# Reading an Antibody Interface on CsaA, One Replacement at a Time

The target is the bacterial protein secretion chaperonin CsaA.

Target sequence: MIKQISEYSSFTVLDIRVGEIVKVEDATTKKPTYRMTVDFGPEIGTKISCGAYRNYKPEELIGKQIIGVVNFAAKKMGPEISEVLILGVPNSAGETIYLTPQTKVDLGVQVF

Starting antibody Fv, heavy chain (H:) and light chain (L:), each numbered sequentially: VH: EVQLVESGGGLVQPGGSLRLSCAASGFTFSKASMSWVRQAPGKGLEWVSVIFTKGDAFYADSVKGRFTISRHNSKNTLYLQMNSLRAEDTAVYYCARYRNQIFVWGQGTTVTVSS VL: DIVMTQSPSFLSASVGDRVTITCRASQGINSYLAWYQQKPGKAPKLLIYAASSLQSGVPSRFSGSGSGTEFTLTISSLQPEDFATYYCQQYLYLEWMTFGQGTKLEIK

In silico complex, binder last:
């Protein structure tokens, strides 16, 4: 179902940036998630994201650029705190696939 | 036509083990995520486990550490190894295939754990 | 866990009635919601996927709507074969799938 028409201001209030995953650890969440440390460049710095990207091995994620929303309030996930929503889509098998720029770009560039 | 046929259910004592199988046909098994879902008598549906195409496996808390999901892609077969069975594991166990947002279900196999 | 709450849990209706069953998710699931029909002794049958997409071979009297946290299954004119238990299922992440508690639809 197509969502209702929305205002452009609903998009522009989100701070959406390109970051790079620099560390991947098992999270101590109820659900099987990773704790990912993401570098968003010098202006924003590093942020923690807890997400369900367990369909990847850590070595497949480290060094990869991702697209993240950095301006939501931090979300408690059990003992973990997630500061960034990493954007993803499901493939046909329902596995979560992260979004990335087609070619590498500078960290912290803003999505428009 | 997609078909999923479960087998291996039966009566078992608490603390025992069973291995369920699900024979799959009519689709490319290696490209689908596969799940087990169970239903206790007179109760609703409960997700048990999923295995992704690359073999990554995940479990409901109620079965974690006791059940192991696996797949043999060349045999088109999904498995559930159930150890340390408890009375609350008594249920019909369904095999389910996920692809493109559609779940297809088998007929189920009944596991009874009687104390 | 994403808790799925169906309403009502039990519904009595007559052939020809319009019936609405709702499902509420404890957090946003976009449109990753399925509806199933289950008759005694049978496996669940998929009716609706992606919140509103009708599965092949399912009669057009079934429809689904909603997104986010609130979802509705509608049967526009009940038929005798529609008396069953109905379940919603969220599948936003396959490793955390959950089902509603079910709605038993009986003949009045």
């Amino acid at each position: 179902m197509i969502k209702q028409i929305s205002e452009y201001s609903s998009f522009t209030v989100l701070d959406i940036r390109v970051g790079e995953i620099v560390k991947v650890e098992d999270a101590t969440t109820k659900k099987p998630t990773y704790r990912m440390t993401v570098d968003f460049g010098p202006e924003i710095g590093t942020k923690i994201s807890c997400g369900a990207y367990r369909n990847y091995k850590p070595e497949e994620l480290i060094g990869k650029q991702i697209i993240g929303v950095v301006n939501f309030a931090a979300k408690k996930m059990g003992p973990e705190i997630s500061e960034v929503l990493i954007l993803g889509v499901p493939n046909s098998a329902g596995e979560t696939i992260y979004l990335t720029p087609q070619t590498k770009v500078d960290l912290g560039v803003q999505v428009f | 036509e997609v078909q999923l046929v479960e087998s291996g259910g039966g009566l078992v004592q608490p603390g025992g083990s069973l291995r369920l199988s699900c024979a799959a046909s009519g689709f490319t098994f290696s490209k689908a995520s596969m799940s087990w879902v169970r239903q206790a008598p007179g109760k609703g549906l409960e997700w048990v486990s999923v295995i992704f195409t690359k073999g990554d496996a995940f479990y409901a808390d109620s079965v974690k550490g006791r059940f192991t999901i696996s797949r043999h892609n060349s045999k088109n077969t999904l498995y559930l190894q159930m150890n340390s069975l408890r009375a609350e594991d008594t249920a019909v166990y369904y095999c389910a295939r996920y692809r493109n947002q559609i779940f297809v279900w088998g007929q189920g196999t009944t596991v009874t754990v009687s104390s | 866990d994403i808790v799925m709450t169906q309403s009502p849990s039990f519904l009595s209706a007559s052939v020809g009635d319009r019936v609405t069953i709702t499902c509420r998710a404890s957090q946003g699931i976009n449109s990753y919601l399925a509806w199933y029909q289950q008759k005694p002794g049978k496996a669940p049958k998929l009716l609706i996927y992606a919140a509103s997409s009708l599965q092949s071979g399912v009669p057009s009297r079934f429809s689904g709507s909603g997104s986010g946290t609130e979802f509705t299954l509608t049967i526009s004119s009940l038929q005798p074969e529609d008396f069953a238990t109905y379940y919603c299922q969220q599948y936003l992440y396959l490793e955390w799938m959950t089902f509603g508690q079910g709605t038993k639809l009986e003949i009045k």

Everything here, structures and outcomes alike, is a computed prediction based on a model's own scoring of the interface, not a laboratory measurement.

## 1. H:Arg99 and L:Leu94

Our model suggested that leucine in place of H:Arg99, together with methionine in place of L:Leu94, would leave recognition of the target about the same. The baseline therefore stayed as it was. H:Arg99, in CDR-H3, had only grazed the target's Ser92, and leucine rested on it more firmly. In CDR-L3, methionine kept leucine's contact with the target's Gly94. Both light-chain side chains are nonpolar and similar in size, which probably explains why that contact survived.

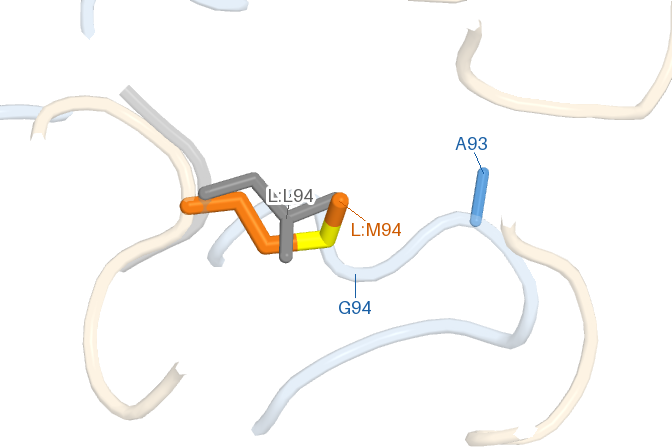
Methionine (orange) in place of L:Leu94 (gray), beside the target's Ala93 and Gly94 (blue). Dashes in these pictures mark polar contacts in a single prediction; the text follows the consensus of the predictions, so the two can differ.

## 2. H:Phe58 and L:Leu94

Shown here is the binder carrying serine in place of H:Phe58 and tyrosine in place of L:Leu94, which was predicted to underperform the baseline; neither was kept. H:Phe58, in CDR-H2, had packed against the target's Pro32 and Arg54, and serine held only Pro32. Tyrosine at L:94 made much weaker contact with Gly94 than leucine had. Serine is small and polar, so it probably covered less of the target's surface, though the pair cannot be separated. New contacts from H:Asp56, H:Asp61 and H:Lys64 did not make up the difference.

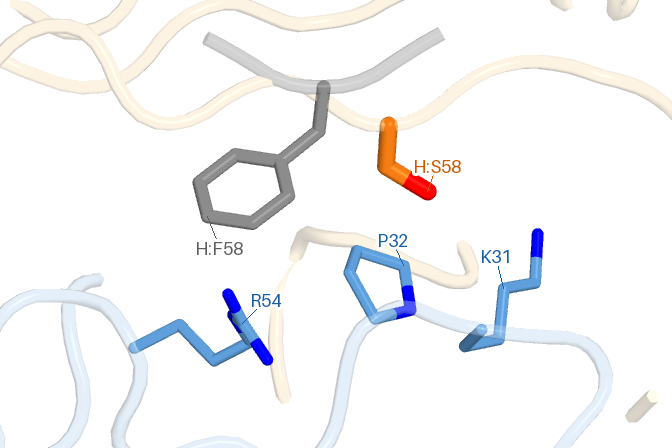
Serine in place of H:Phe58, with the target's Lys31, Pro32 and Arg54.

## 3. H:Arg99

If histidine was put in place of H:Arg99, binding was predicted to stay roughly flat, and the baseline was unchanged. At this CDR-H3 position, arginine had made only slight contact with the target's Ser92, and histidine did the same. With so little contact to lose, a neutral outcome is unsurprising.

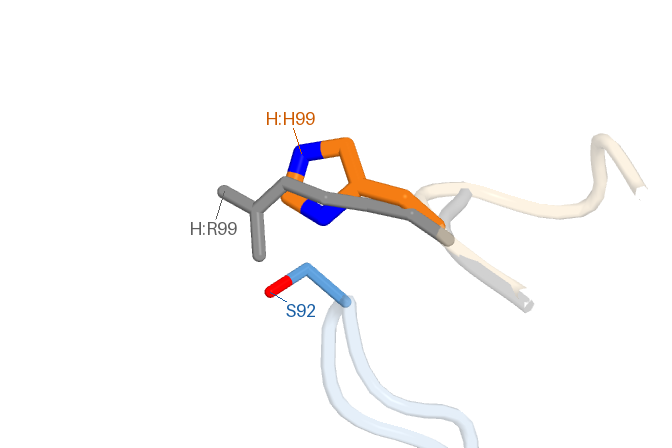
Histidine in place of H:Arg99, near the target's Ser92.

## 4. H:Arg99 and L:Trp96

Our model suggested that histidine in place of H:Arg99, combined with phenylalanine in place of L:Trp96, would not noticeably affect recognition, so neither was adopted. Histidine again made only light contact with Ser92. L:Trp96, in CDR-L3, had packed against the target's Lys31, Pro32, Thr33 and Ala52; phenylalanine kept all but Thr33. Phenylalanine is also large and nonpolar, which may be why most of the contact remained. The salt bridge from H:Lys54 to the target's Glu60 disappeared without a clear predicted cost.

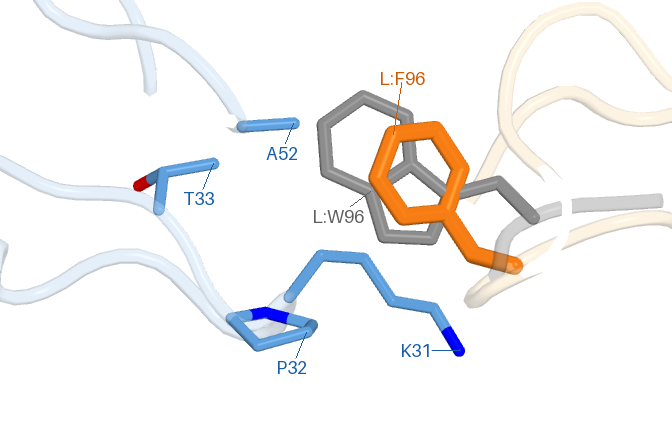
Phenylalanine in place of L:Trp96, with the target's Lys31, Pro32, Thr33 and Ala52.

## 5. L:Tyr93

Shown here is the binder carrying tryptophan in place of L:Tyr93, which was predicted to match the baseline, and tyrosine was retained. This CDR-L3 residue had packed against the target's Ala52, and tryptophan did so too. Exchanging one large aromatic side chain for another probably preserved the contact without adding anything useful.

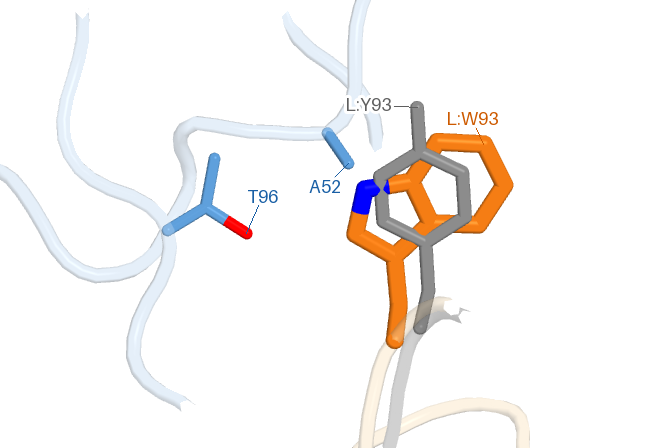
Tryptophan in place of L:Tyr93, with the target's Ala52 and Thr96.

## 6. H:Tyr98 and L:Tyr32

If threonine was put in place of H:Tyr98 and glycine in place of L:Tyr32, binding was predicted to fall sharply. Both were rejected. H:Tyr98, in CDR-H3, had lain across the target's Ser92, Ala93 and Gly94, while L:Tyr32, in CDR-L1, had packed on Pro90. The model could not place the new variant reliably, so it offers no trustworthy contacts for either replacement. Losing two large aromatic side chains at once is a likely cause, but the share owed to each is unknown.

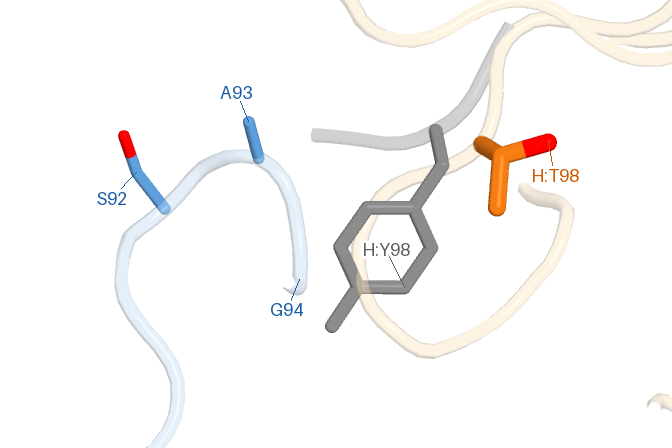
Threonine in place of H:Tyr98, laid onto the earlier design's pose, with the target's Ser92, Ala93 and Gly94.

## 7. H:Asp56 and L:Tyr32

Our model suggested that glutamate in place of H:Asp56, along with arginine in place of L:Tyr32, would hinder recognition of the target, and the baseline stood. H:Asp56, in CDR-H2, had lightly touched the target's Arg54 and Asn55; the longer glutamate packed on Asn55. Arginine at L:32 still packed on Pro90. Elsewhere, L:Ser52 lost its contact with Met1. The direct contacts largely held, so they do not explain the decline.

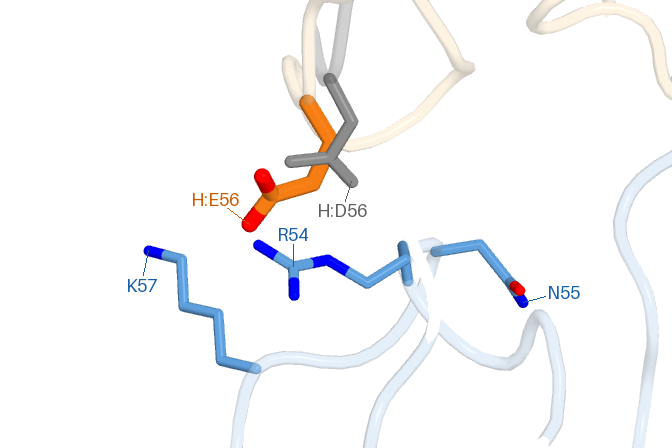
Glutamate in place of H:Asp56, with the target's Arg54, Asn55 and Lys57.

## 8. H:Asp56

Shown here is the binder carrying histidine in place of H:Asp56, which was predicted to perform about as well as the baseline and was not carried forward. Where aspartate had made only light contact with Arg54 and Asn55, the histidine side chain hydrogen-bonded to the backbone of both and packed on Asn55 and Tyr56. These extra contacts brought no clear predicted gain, a reminder that counting contacts is not the same as ranking binders.

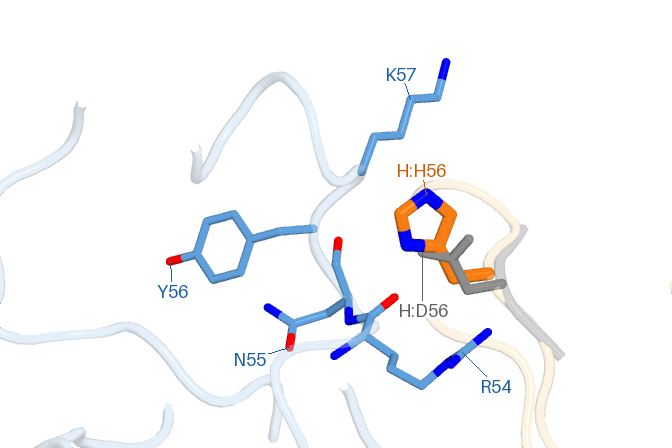
Histidine in place of H:Asp56, with the target's Arg54, Asn55, Tyr56 and Lys57.

## 9. H:Phe52 and H:Asp56

If leucine was put in place of H:Phe52 and phenylalanine in place of H:Asp56, binding was predicted to go up. Both CDR-H2 replacements entered the baseline. H:Phe52 had packed on the target's Glu95; leucine touched Arg54, Asn55 and Glu95. Phenylalanine at H:56 packed on Pro32 and Arg54, where aspartate had made only light contact with Arg54 and Asn55. The added nonpolar surface at H:56 may have helped, but the two replacements were not tested apart. H:Asp61 also gained a salt bridge with Lys30, while L:Asp1 lost its own with Lys31.

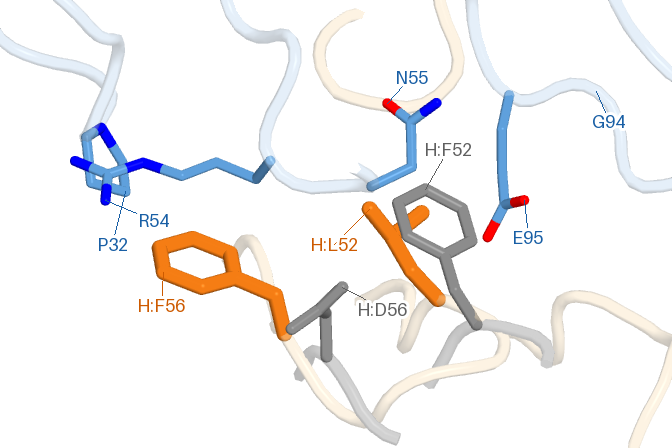
Leucine in place of H:Phe52 and phenylalanine in place of H:Asp56, with the target's Pro32, Arg54, Asn55, Gly94 and Glu95.

## 10. H:Arg99

Our model suggested that histidine in place of H:Arg99, now on the updated baseline, would hinder recognition, so arginine stayed. Both side chains only brushed Ser92. The visible losses lay elsewhere: H:Leu52 no longer packed on Arg54, and the backbone of L:Glu95 lost its hydrogen bond to Lys31. The same replacement had been neutral on the starting design, and its direct contact does not explain the change.

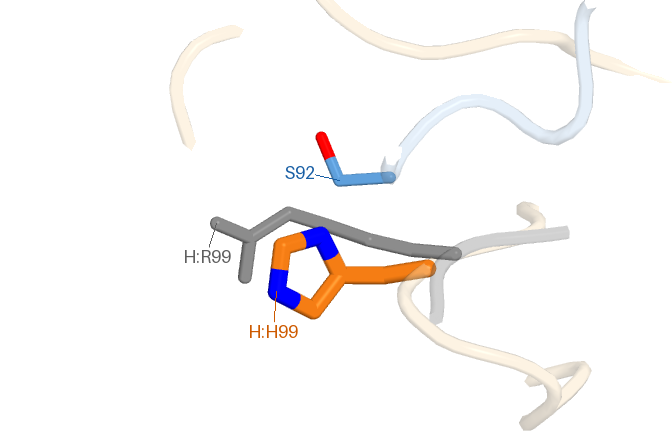
Histidine in place of H:Arg99 on the updated baseline, near the target's Ser92.

## 11. H:Phe56 and L:Tyr93

Shown here is the binder carrying valine in place of H:Phe56 and glycine in place of L:Tyr93, which was predicted to underperform the baseline; both were dropped. Valine kept phenylalanine's contact with Arg54 but lost Pro32. L:Tyr93 had by now only lightly touched the target's Thr96, and glycine had no steady contact at all. Valine's smaller side chain probably covered less surface, although glycine may share the blame.

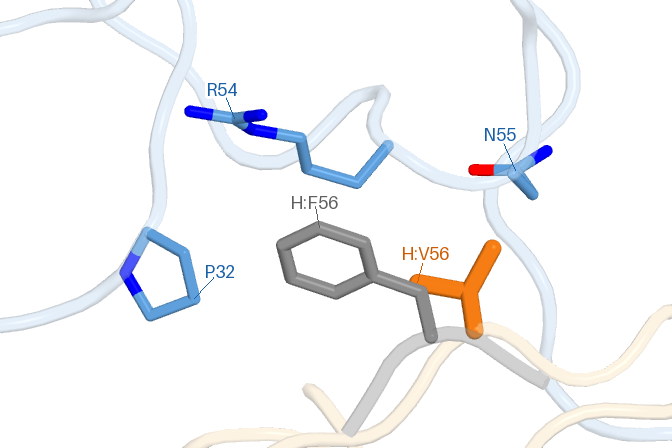
Valine in place of H:Phe56, with the target's Pro32, Arg54 and Asn55.

## 12. H:Arg99

If lysine was put in place of H:Arg99, binding was predicted to stay about level, and the baseline kept its arginine. Both residues are positively charged, and both made only slight contact with Ser92. H:Asp61 lost its packing on Lys30, with no clear predicted penalty.

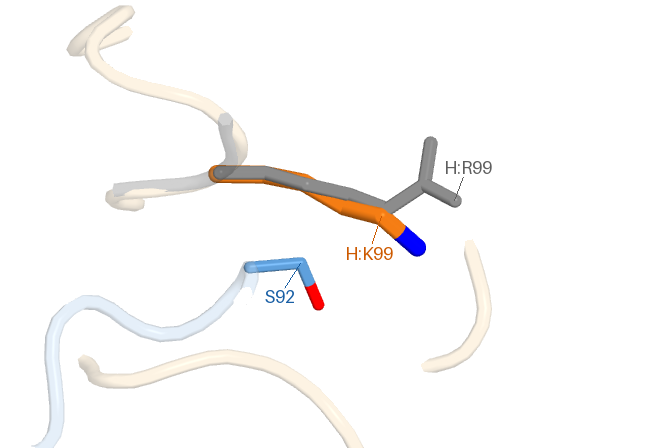
Lysine in place of H:Arg99, near the target's Ser92.

## 13. L:Trp96

Our model suggested that tyrosine in place of L:Trp96 would hinder recognition of the target, so tryptophan remained. In this baseline, tryptophan packed on Lys31, and tyrosine did too. Tyrosine is smaller and more polar, which may suit this spot less well. There were also losses in the heavy chain: H:Leu52 left Arg54, and H:Phe56 exchanged Pro32 for Asn55.

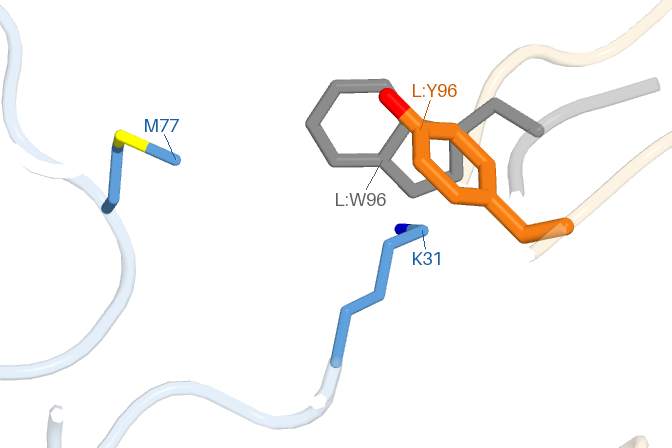
Tyrosine in place of L:Trp96, with the target's Lys31 and Met77.

## 14. L:Leu94

Shown here is the binder carrying isoleucine in place of L:Leu94, which was predicted to outperform the baseline and so joined it. Both side chains packed on Gly94. L:Asp1 regained its salt bridge with Lys31, while the backbone of L:Glu95 lost a hydrogen bond to the same lysine. Isoleucine is as nonpolar as leucine but differently shaped; the contacts do not show why it ranked higher.

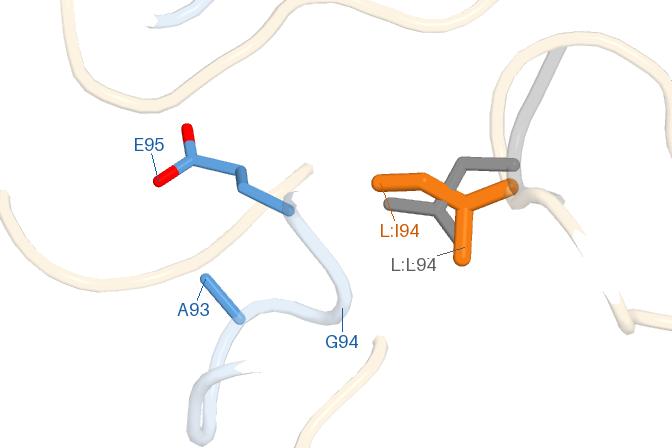
Isoleucine in place of L:Leu94, with the target's Ala93, Gly94 and Glu95.

## 15. H:Lys54 and H:Arg99

If glycine was put in place of H:Lys54 and histidine in place of H:Arg99, binding was predicted to go up, and both were carried forward. H:Lys54, in CDR-H2, had formed a salt bridge with the target's Glu60; glycine merely grazed Glu95. Histidine, like arginine, made only slight contact with Ser92, though the neighboring H:Tyr98 gained packing there. The gain came despite a lost charge pair, and the contacts cannot say which replacement was responsible.

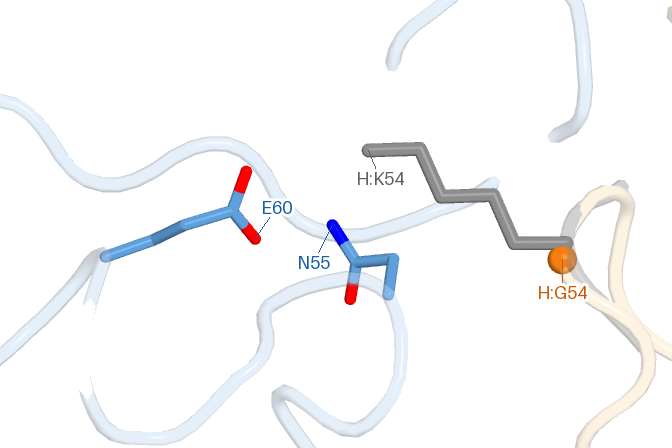
Glycine in place of H:Lys54, with the target's Asn55 and Glu60.

## 16. L:Trp96

Our model suggested that isoleucine in place of L:Trp96 would hinder recognition, and the baseline was left alone. Tryptophan had packed on Lys31, Thr33 and Ala52, whereas isoleucine reached only Lys31. It is nonpolar but much smaller, which probably accounts for the lost coverage.

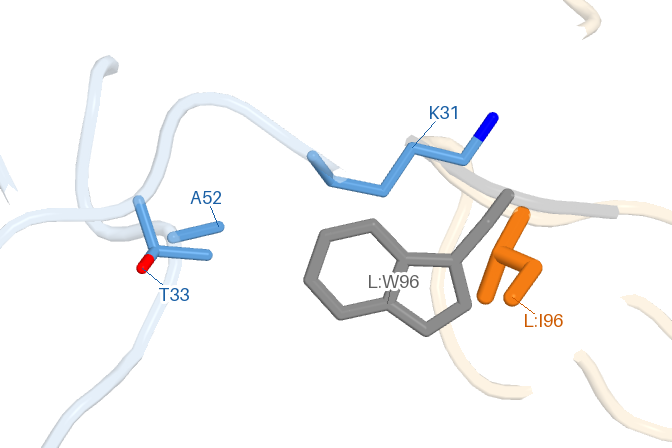
Isoleucine in place of L:Trp96, with the target's Lys31, Thr33 and Ala52.

## 17. H:Phe58

Shown here is the binder carrying leucine in place of H:Phe58, which was predicted to fall far short of the baseline and was not kept. Phenylalanine had packed on Pro32, Ala52 and Arg54; leucine held only Pro32. Leucine is nonpolar too, so the smaller side chain and missing aromatic ring are the likelier problem. A new salt bridge from L:Asp1 to Lys31 did not compensate.

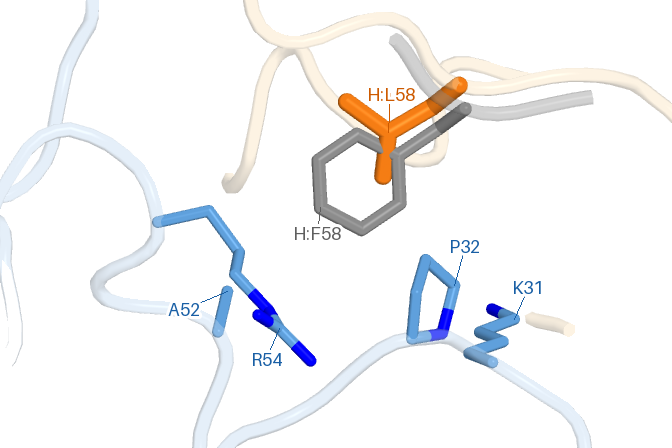
Leucine in place of H:Phe58, with the target's Lys31, Pro32, Ala52 and Arg54.

## The final design

The best design overall was the baseline set by the fifteenth variant. It carried H:Leu52, H:Gly54, H:Phe56, H:His99 and L:Ile94, and was predicted to bind far better than the starting design.

Final design: VH: EVQLVESGGGLVQPGGSLRLSCAASGFTFSKASMSWVRQAPGKGLEWVSVILTGGFAFYADSVKGRFTISRHNSKNTLYLQMNSLRAEDTAVYYCARYHNQIFVWGQGTTVTVSS VL: DIVMTQSPSFLSASVGDRVTITCRASQGINSYLAWYQQKPGKAPKLLIYAASSLQSGVPSRFSGSGSGTEFTLTISSLQPEDFATYYCQQYLYIEWMTFGQGTKLEIK

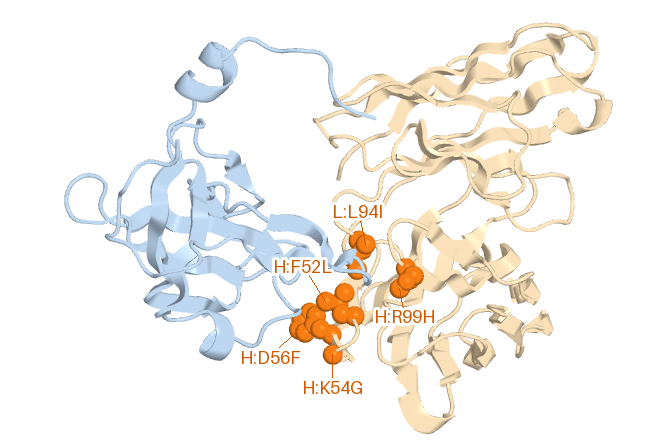
The whole final complex, with the target in pale blue, the binder in pale orange, and the side chains that differ from the start as orange spheres.

## What this target wants from a binder

The predictions favor a broad nonpolar surface with large side chains at a few key positions. The clearest case is H:58, where phenylalanine covered Pro32, Ala52 and Arg54, and leucine alone was costly. At L:96, tryptophan was favored over tyrosine and isoleucine, while phenylalanine looked tolerable. Phenylalanine at H:56 appeared in a favorable pair, and smaller valine in an unfavorable one, so its value is likely but not isolated. The same doubt covers leucine at H:52.

Tyrosines at H:98 and L:32 are best kept, since removing both together was predicted to be severely damaging. At L:94, a compact nonpolar side chain fits against Gly94, with isoleucine preferred. L:93 accepted tryptophan; glycine there is a risk, though it was tried only in a losing pair.

Charge deserves caution. The H:Lys54 salt bridge with Glu60 proved dispensable, and the one between L:Asp1 and Lys31 came and went without tracking the predicted outcome. H:Asp61, facing Lys30, was never replaced, so its worth is untested. H:99 had little direct contact, and histidine there was neutral, unfavorable or part of a gain depending on its surroundings, so it should be judged in context. Above all, the predictions advise against trimming the large side chains at H:58 and L:96 in exchange for a new polar contact elsewhere.